Designing a small helical binder for ribosomal protein uL23

How does a small protein hold on to a surface that is partly oily and partly loose, polar loop? This site on large ribosomal subunit protein uL23 from Polaromonas sp. mixes methionines, leucines and phenylalanines with charged groups and a glycine-rich tail. A binder has to cover the oily parts without stranding polar groups away from water.

Target: MSAVNSKTKFDEGRLMQVLVAPIVSEKATMIADKTNAVTFKVLQDATKFEIKAAVQLMFKVDVQSVAVLNIKGKTKRFGKSVGRRDNIRKAYVTLKPGQELNLGGESA

Starting binder, 79 residues: DDAEERYRKFRRQARRWIRRLKRSPDPEARRLARELRRELRRLRRELGGSSEVLLIAEFEVKKLLVRAELLLERKRRNQ

Predicted starting complex, target first:
């Protein structure tokens, strides 16, 4: 990866890594109902543009906007391993009207 | 409710992609086939679980199906 061209092109391999997991919570459900937005945990260094591209690639939908939120992780003590804090980067991905994400995997 | 039906659809798609991946000479395709089989087994185990765990497992299978499509589409274009 010697070329630094992230602003001009998105590598498909990179985009497939950007979306870590869907976030399922009462708050995420309320947001989806109100704003047609789906919530994802994303990589810490993922940009709004990468997240938009990743969602469009994976689900073949049109994305209206992306908002990101960084949640500072709790200090953790793992047995022998010390101090690796798991920060969480959330993305709220708003779909264009009439678009829907099938996280339950209804694929044709 | 319809989790078993969704699983059967995922299983059908996954089996089709695994066969294609195993025919590829690309070592990444073989690794991806193993990952897809593993995640499909996990999804099957989670059918009776919470909807949160089930959706996460389905998402992991979906990611692998998309990766398989992208990998094999690149190869097909070079034929």
């Amino acid at each position: 990866m010697s070329a630094v061209n992230s602003k001009t092109k998105f590598d498909e391999g990179r985009l497939m890594q950007v979306l870590v997991a869907p976030i399922v919570s009462e708050k995420a459900t309320m947001i989806a109902d109100k704003t047609n937005a789906v919530t994802f945990k994303v990589l810490q260094d993922a940009t709004k543009f990468e997240i938009k591209a990743a969602v469009q690639l994976m689900f073949k939908v049109d994305v209206q906007s992306v908002a990101v939120l960084n949640i500072k992780g709790k200090t953790k003590r793992f047995g022998k391993s010390v101090g690796r804090r798991d920060n969480i980067r959330k993305a709220y991905v708003t779909l264009k009207p009439g678009q829907e994400l099938n996280l339950g995997g209804e694929s044709a | 409710d319809d989790a078993e039906e969704r699983y059967r659809k995922f299983r059908r798609q996954a089996r089709r992609w695994i066969r294609r991946l195993k025919r590829s000479p690309d070592p990444e395709a073989r690794r991806l086939a193993r990952e897809l089989r593993r995640e499909l087994r996990r999804l099957r185990r989670e059918l009776g679980g919470s909807s949160e765990v089930l959706l996460i497992a389905e998402f992991e299978v979906k990611k692998l199906l998309v990766r398989a499509e992208l990998l094999l589409e690149r190869k097909r274009r070079n034929q």

All structures and binding outcomes here are computed predictions, not laboratory measurements.

The binder's third helix starts out lying across the site, with its first helix beside the target's tail. Each candidate mutates the current lead and is compared with it, and its mutations carry forward only if it becomes the new lead. Residues belong to the binder unless marked as the target's.

1. Problem: What's the verdict on Lys9 to Asn with Leu55 to Ala? Solution: Favourable: predicted binding improves, making this the current lead. Position 9 gives up a salt bridge to target Glu106. Leu55 grazes target Pro22, Val24, Leu103 and Gly104, while alanine reaches only the first two. These losses don't explain the gain, though a smaller side chain may let helix 3 settle more comfortably.

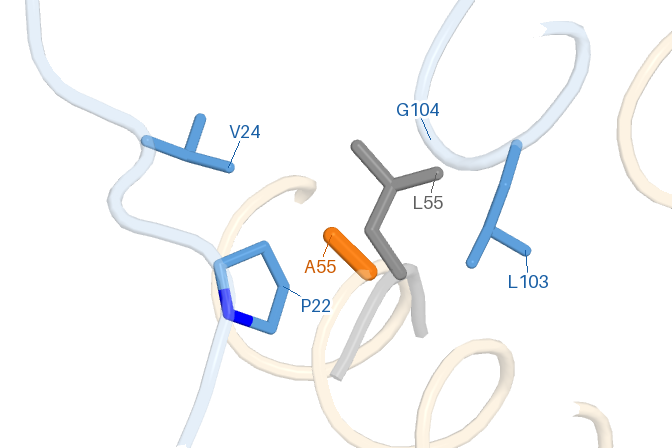
Leu55 to Ala near target Pro22, Val24, Leu103 and Gly104, with the old side chain gray, the new one orange and the target's residues blue. The close-ups each come from a single predicted structure, whose polar contacts are dashed; the text counts only contacts that most of the models share.

2. Problem: With Ser51 to Met and Lys63 to Met, would the binder lose grip? Solution: Yes, its predicted grip loosens greatly. Position 51 loses a light touch on target Val24. Met63 keeps lysine's contact with target Met58 and adds target Met16, so extra oily contact evidently doesn't guarantee improvement.

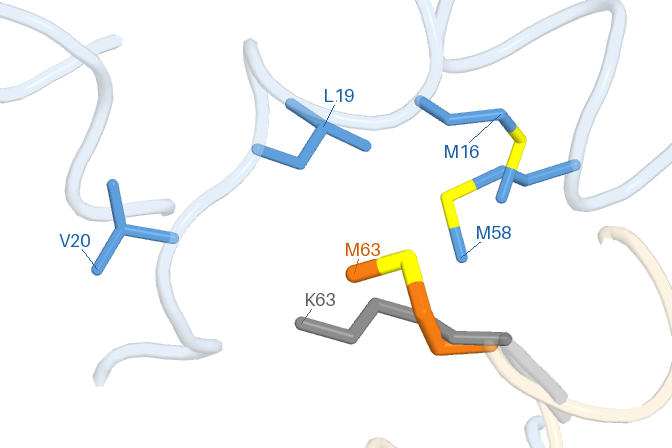
Lys63 to Met beside target Met16, Leu19, Val20 and Met58.

3. Problem: Should we expect Asp2 to Asn, Glu58 to Gln and Val66 to Ala to change binding? Solution: Yes, much for the worse in the prediction. Position 2 leaves target Ser107, position 58 still brushes target Leu103, and Lys63 gains a hydrogen bond to target Leu19's backbone. Ala66 still meets target Met16 and Met58, but may fill that space less well than valine.

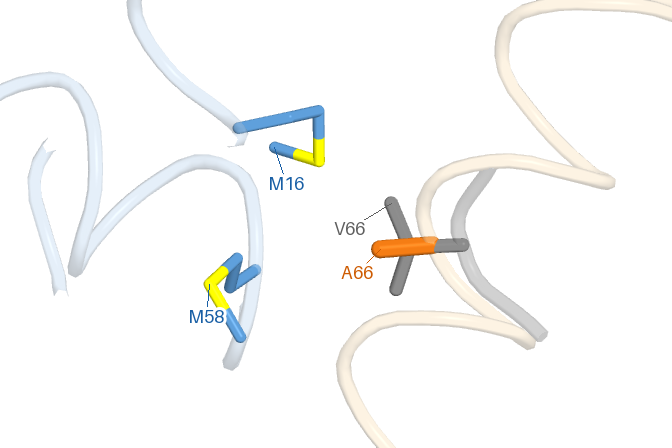
Val66 to Ala against target Met16 and Met58.

4. Problem: Up, down or flat after Asp2 to Glu and Arg67 to Tyr? Solution: Predicted binding goes down. Position 2 again loses target Ser107, and Lys63 again bonds to target Leu19's backbone. Arginine rests against target Met16, whereas tyrosine hardly reaches it, perhaps because a rigid ring cannot follow that surface.

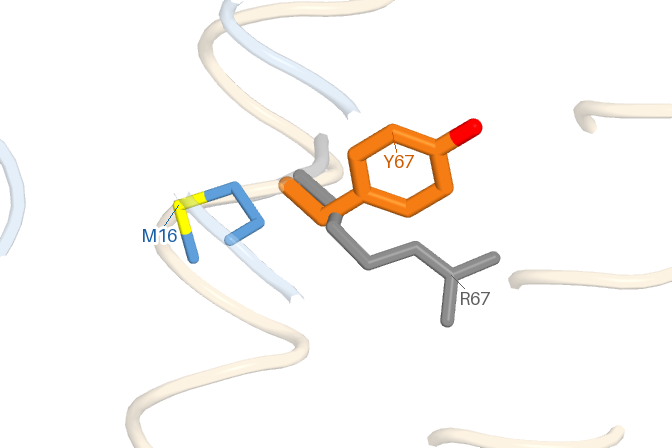
Arg67 to Tyr near target Met16.

5. Problem: Is Phe59 to Lys with Lys62 to Ser better, worse or a tie? Solution: Far worse, with no reliable binding position predicted. In the lead, Phe59 nestles among target Leu19, Val20, Ala21, Pro22, Phe40, Met58 and Phe59, while Lys62 lies against target Met58, Phe59 and Leu103. A charge probably suits that oily pocket poorly, and serine offers little reach.

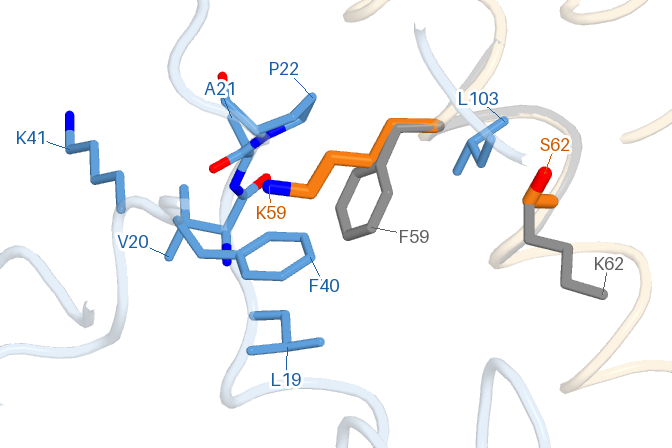
Phe59 to Lys and Lys62 to Ser, overlaid on the earlier pose, near target Leu19, Pro22, Phe40 and Leu103.

6. Problem: How do Glu52 to Ala, Glu58 to Arg and Arg67 to Phe fare? Solution: Very unfavourably: predicted binding is far weaker and the placement uncertain. The original residues skim target Val24, skim target Leu103 and lean on target Met16, respectively. The charge reversal or another ring at 67 could be responsible.

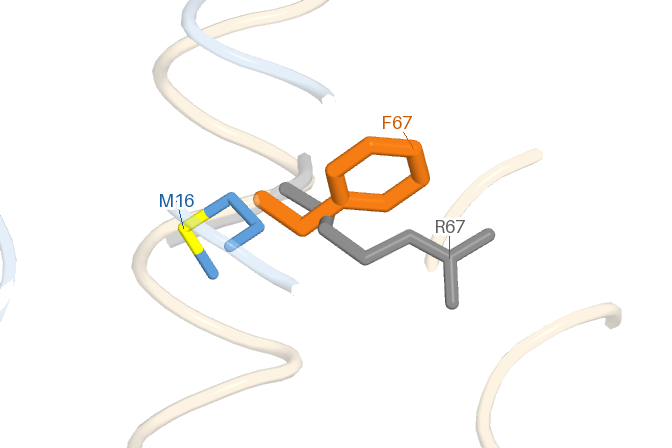
Arg67 to Phe near target Met16.

7. Problem: Would Asp1 to Ser, Arg37 to Glu and Lys62 to His loosen the grip? Solution: No, the modelled grip tightens, and all three join the current lead. Positions 1 and 37 make no lasting target contact before or after. His62 keeps lysine's packing on target Phe59 and Leu103, and now hydrogen-bonds to target Met58's backbone. A ring that both packs and bonds plausibly helps, though its effect is not isolated.

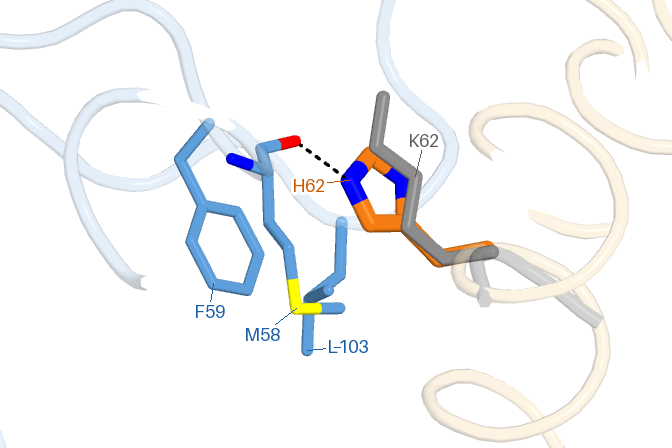
Lys62 to His beside target Met58, Phe59 and Leu103.

8. Problem: Do Asn9 to Ser, Phe59 to Val and Glu69 to Trp leave binding intact? Solution: No, predicted binding falls sharply, with no dependable pose. In the lead, Asn9 only grazes target Gly104, but Phe59 occupies the pocket and Glu69 pairs with target Lys60. Valine is oily yet probably too short, and tryptophan cannot form a salt bridge.

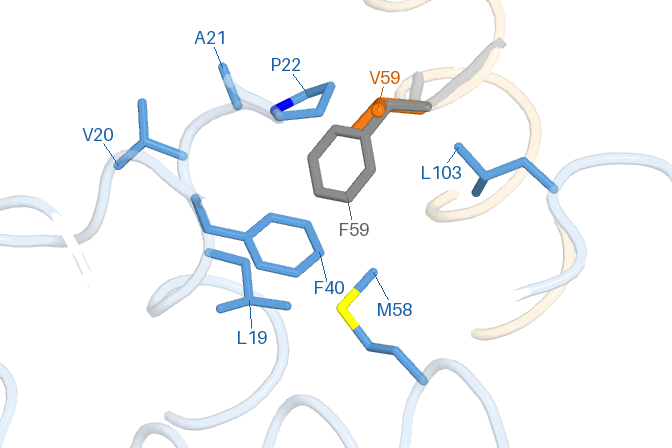
Phe59 to Val, overlaid on the earlier pose, among target Leu19, Ala21, Pro22, Phe40 and Met58.

9. Problem: Which way does binding move after Glu52 to Trp, Lys63 to Met and Leu70 to Ile? Solution: Far down in the model, which cannot place the binder with confidence. The lead's Glu52 brushes target Val24, Lys63 meets target Met58, and Leu70 covers target Glu12, Met16 and Leu57. Isoleucine branches closer to the backbone and may fit differently, but any of the three could be at fault.

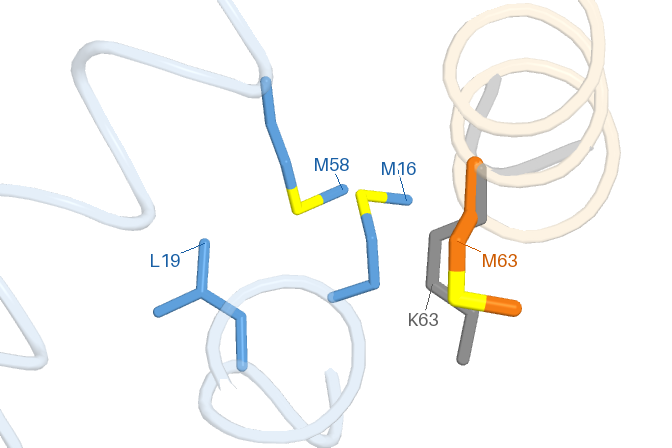
Lys63 to Met, overlaid on the earlier pose, near target Met16, Leu19 and Met58.

10. Problem: Better, worse or a tie for Arg6 to Leu with Ala55 to Trp? Solution: Predicted to be far worse. Neither residue at 6 holds a target contact. Trp55 presses on target Pro22, Val24 and Leu103, where alanine only skims the first two, and Glu58 now packs against target Leu103. As in the first candidate, the smaller residue at 55 goes with the better result, suggesting limited room.

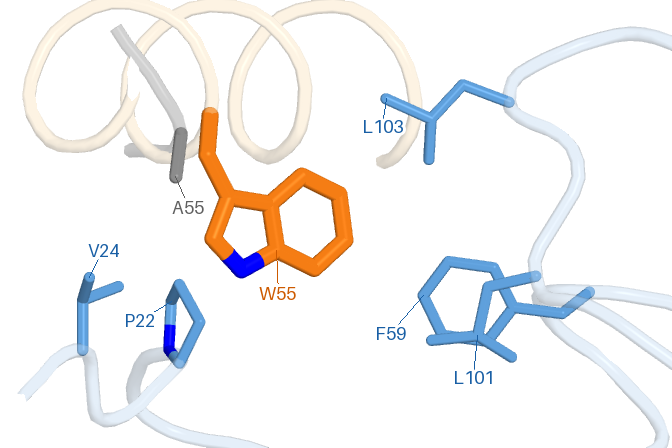
Ala55 to Trp among target Pro22, Val24, Phe59, Leu101 and Leu103.

11. Problem: What's the verdict on Ala3 to Pro with Lys22 to Arg? Solution: Favourable: computed binding improves, and this becomes the current lead. Neither position holds the target before or after, but Ser1 gains a hydrogen bond to target Glu106, and Arg6 settles against target Gly105 and Glu106. Proline often suits a helix's first turn and may steady this end of the binder.

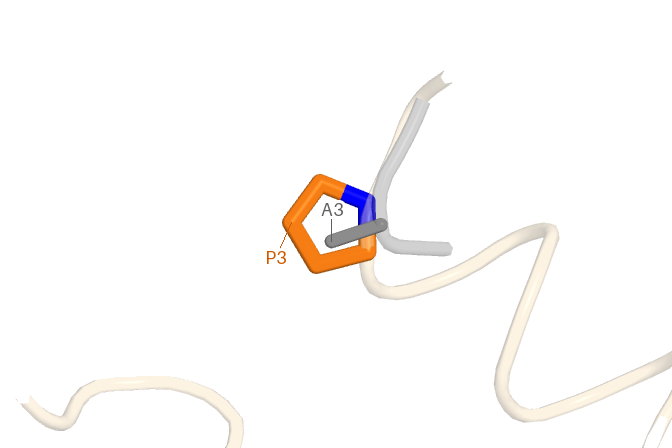
Ala3 to Pro, with no target residue close enough to draw.

12. Problem: Would Arg6 to Asn, Lys63 to Glu and Leu70 to Ile cost the binder its grip? Solution: Yes, the predicted grip is far looser and the pose unreliable. Asparagine cannot reproduce the lead's salt bridge from Arg6 to target Glu106. Glu63 reverses the charge beside target Met58, and Ile70 reshapes the side chain that covers target Met16 and Leu57.

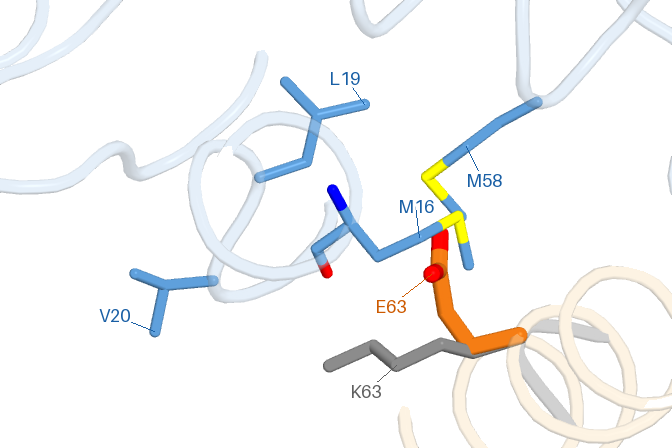
Lys63 to Glu, overlaid on the earlier pose, near target Met16, Leu19, Val20 and Met58.

13. Problem: Should Glu5 to Arg with Leu65 to Ile change binding? Solution: It stays about the same in the prediction, so the lead stands. Position 5 loses only a faint touch on target Gly105, and neither residue at 65 engages the target, which probably explains the tolerance.

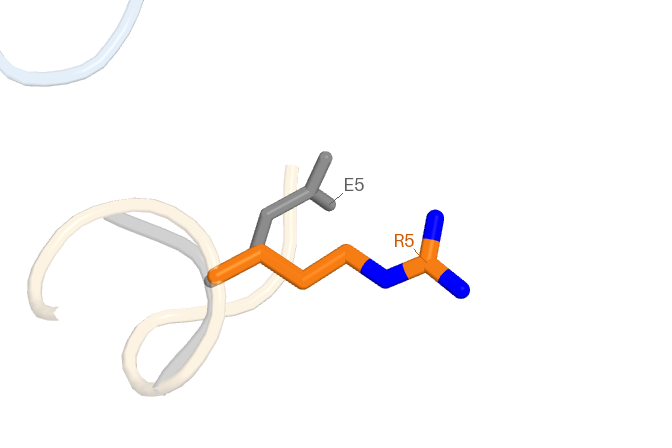
Glu5 to Arg, with no target residue close enough to draw.

14. Problem: Up, down or flat after Phe59 to Leu, Lys63 to Ser and Leu70 to Phe? Solution: Steeply down in the prediction, with no trustworthy pose. All three originals rest on the target's oily patch. Leucine lacks the broad ring at 59, serine is probably too short to cover target Met58, and phenylalanine may crowd target Met16 and Leu57.

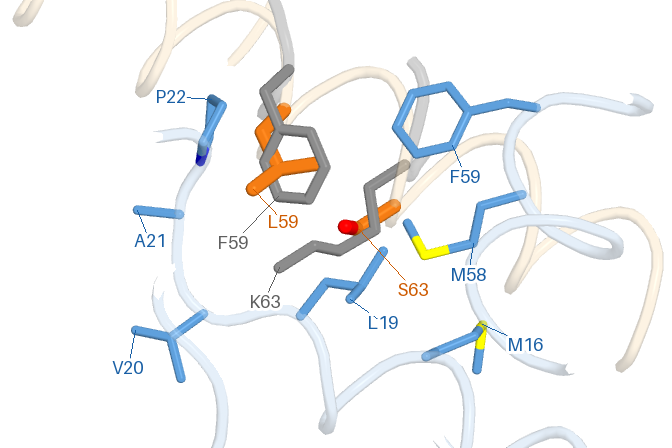
Phe59 to Leu and Lys63 to Ser near target Met16, Leu19, Pro22, Met58 and Phe59.

15. Problem: Is Ser1 to Phe, Ile56 to Phe and Lys63 to Gln better, worse or a tie? Solution: Far worse in the model, and the binder shifts. Phe1 trades a hydrogen bond with target Glu106 for packing on target Gly105, and Phe56 presses on target Ala21, which isoleucine only grazes. Gln63 keeps target Met58 and adds packing and a backbone hydrogen bond with target Met16. Helix 3 gains contacts with target Leu103 and Gly104, but Arg6 loses the tail, apparently a poor exchange.

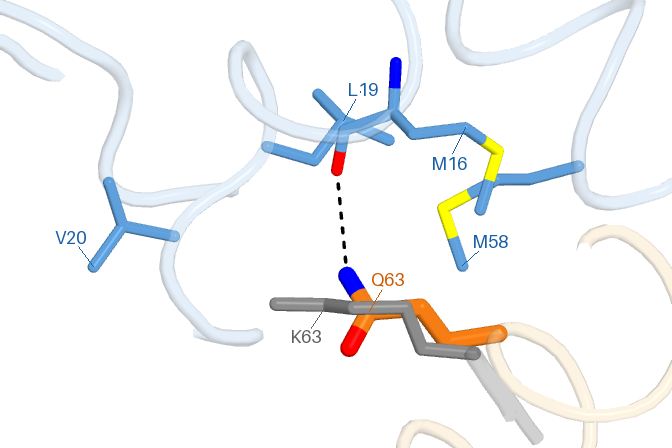
Lys63 to Gln beside target Met16, Leu19, Val20 and Met58.

16. Problem: How do Arg6 to Glu, Lys63 to Gln and Glu69 to Ala fare? Solution: Predicted binding is far weaker, and no convincing pose emerges. Besides changing the residue on target Met58, this removes the binder's half of the salt bridges to target Glu106 and Lys60. Glu6 may also repel the acidic tail.

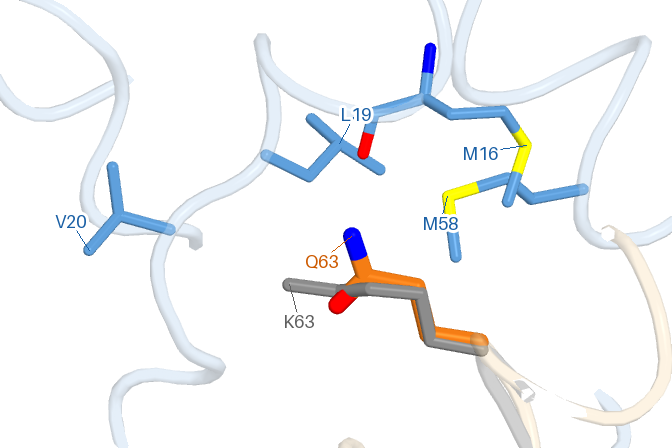
Lys63 to Gln, overlaid on the earlier pose, near target Met16, Leu19, Val20 and Met58.

17. Problem: Would Arg6 to Asp, Glu52 to Met and Glu69 to Ser loosen the grip? Solution: Yes, the computed grip is much looser. Both salt bridges go, and Met52 only brushes target Val24, where glutamate packs. Ser1, Phe10 and Gln13 also lose contacts with target Glu106, Gly105 and Gly104, respectively, suggesting a wider release of the tail.

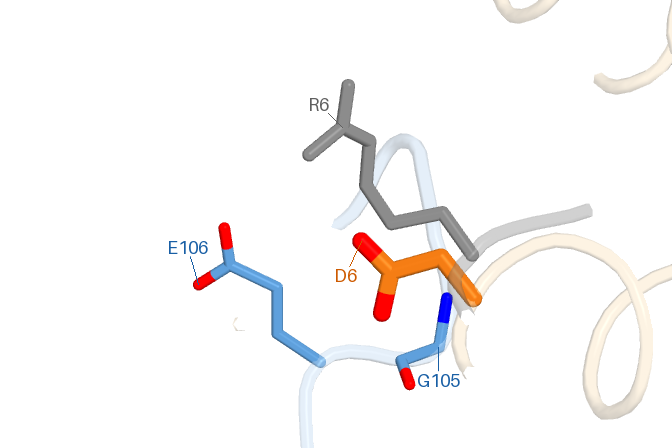
Arg6 to Asp near target Gly105 and Glu106.

18. Problem: Do Leu40 to Met and Arg67 to Gln leave binding intact? Solution: Yes, predicted binding is roughly unchanged, and the lead stays. Position 40 remains off the interface, and flexible Gln67 lies on target Met16 as arginine does. Lys63 gains packing and a backbone hydrogen bond there, perhaps offsetting the loss of Arg6's salt bridge and Gln13's packing on target Gly104.

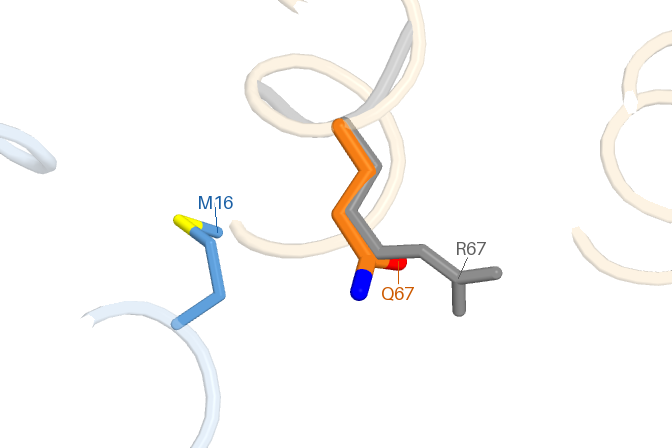
Arg67 to Gln against target Met16.

19. Problem: Which way does binding move after Glu52 to Asp, Lys63 to Pro and Leu70 to Gln? Solution: Far down in the prediction, with the placement in doubt. Aspartate shortens the reach toward target Val24. Proline replaces the contact with target Met58 and probably distorts helix 3, while glutamine brings a polar group toward target Met16 and Leu57.

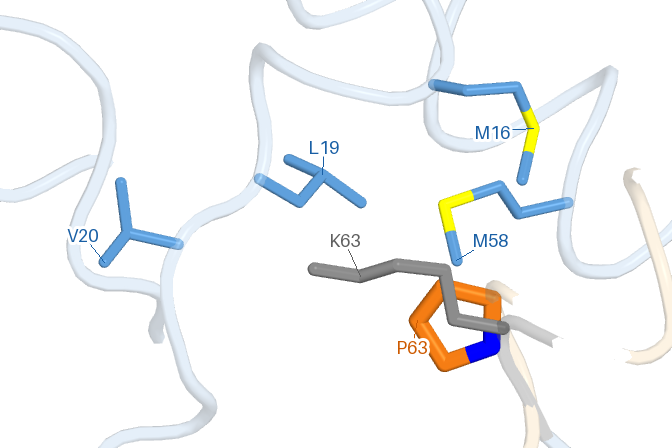
Lys63 to Pro, overlaid on the earlier pose, near target Met16, Leu19, Val20 and Met58.

The best design is candidate 11, predicted to bind far better than the start and with a confidently modelled interface. It carries Asp1 to Ser, Ala3 to Pro, Lys9 to Asn, Lys22 to Arg, Arg37 to Glu, Leu55 to Ala and Lys62 to His.

Final binder: SDPEERYRNFRRQARRWIRRLRRSPDPEARRLARELERELRRLRRELGGSSEVLAIAEFEVHKLLVRAELLLERKRRNQ

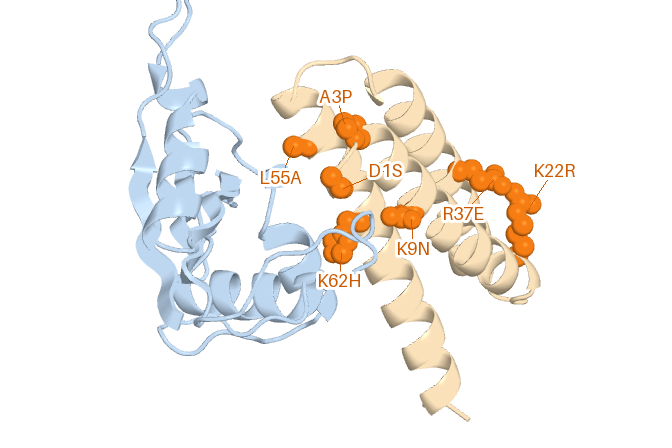
The final complex, with the target pale blue, the binder pale orange and side chains that differ from the start as orange spheres.

What does this target want? Every candidate combines mutations, so single-position preferences are inferences. The predictions favor an oily centre on helix 3: aromatic Phe59 in the pocket around target Pro22 and Phe40, with Val66 and Leu70 over target Met16. Beside these, they favor small Ala55, long Lys63 on target Met58, flexible arginine or glutamine at 67, and His62, which in the final model bonds to the backbones of target Met58 and Gly104.

At the edges, they favor Glu52 on target Val24 and complementary charges, with Glu69 facing target Lys60 and Arg6 facing target Glu106. Ser1, Asn9 and Gln13 hydrogen-bond to the tail while Phe10 packs against it. The predictions argue against shrinking or charging position 59, replacing Lys63 or Leu70, placing an acid at 6, and adding bulky rings at 55 or 67.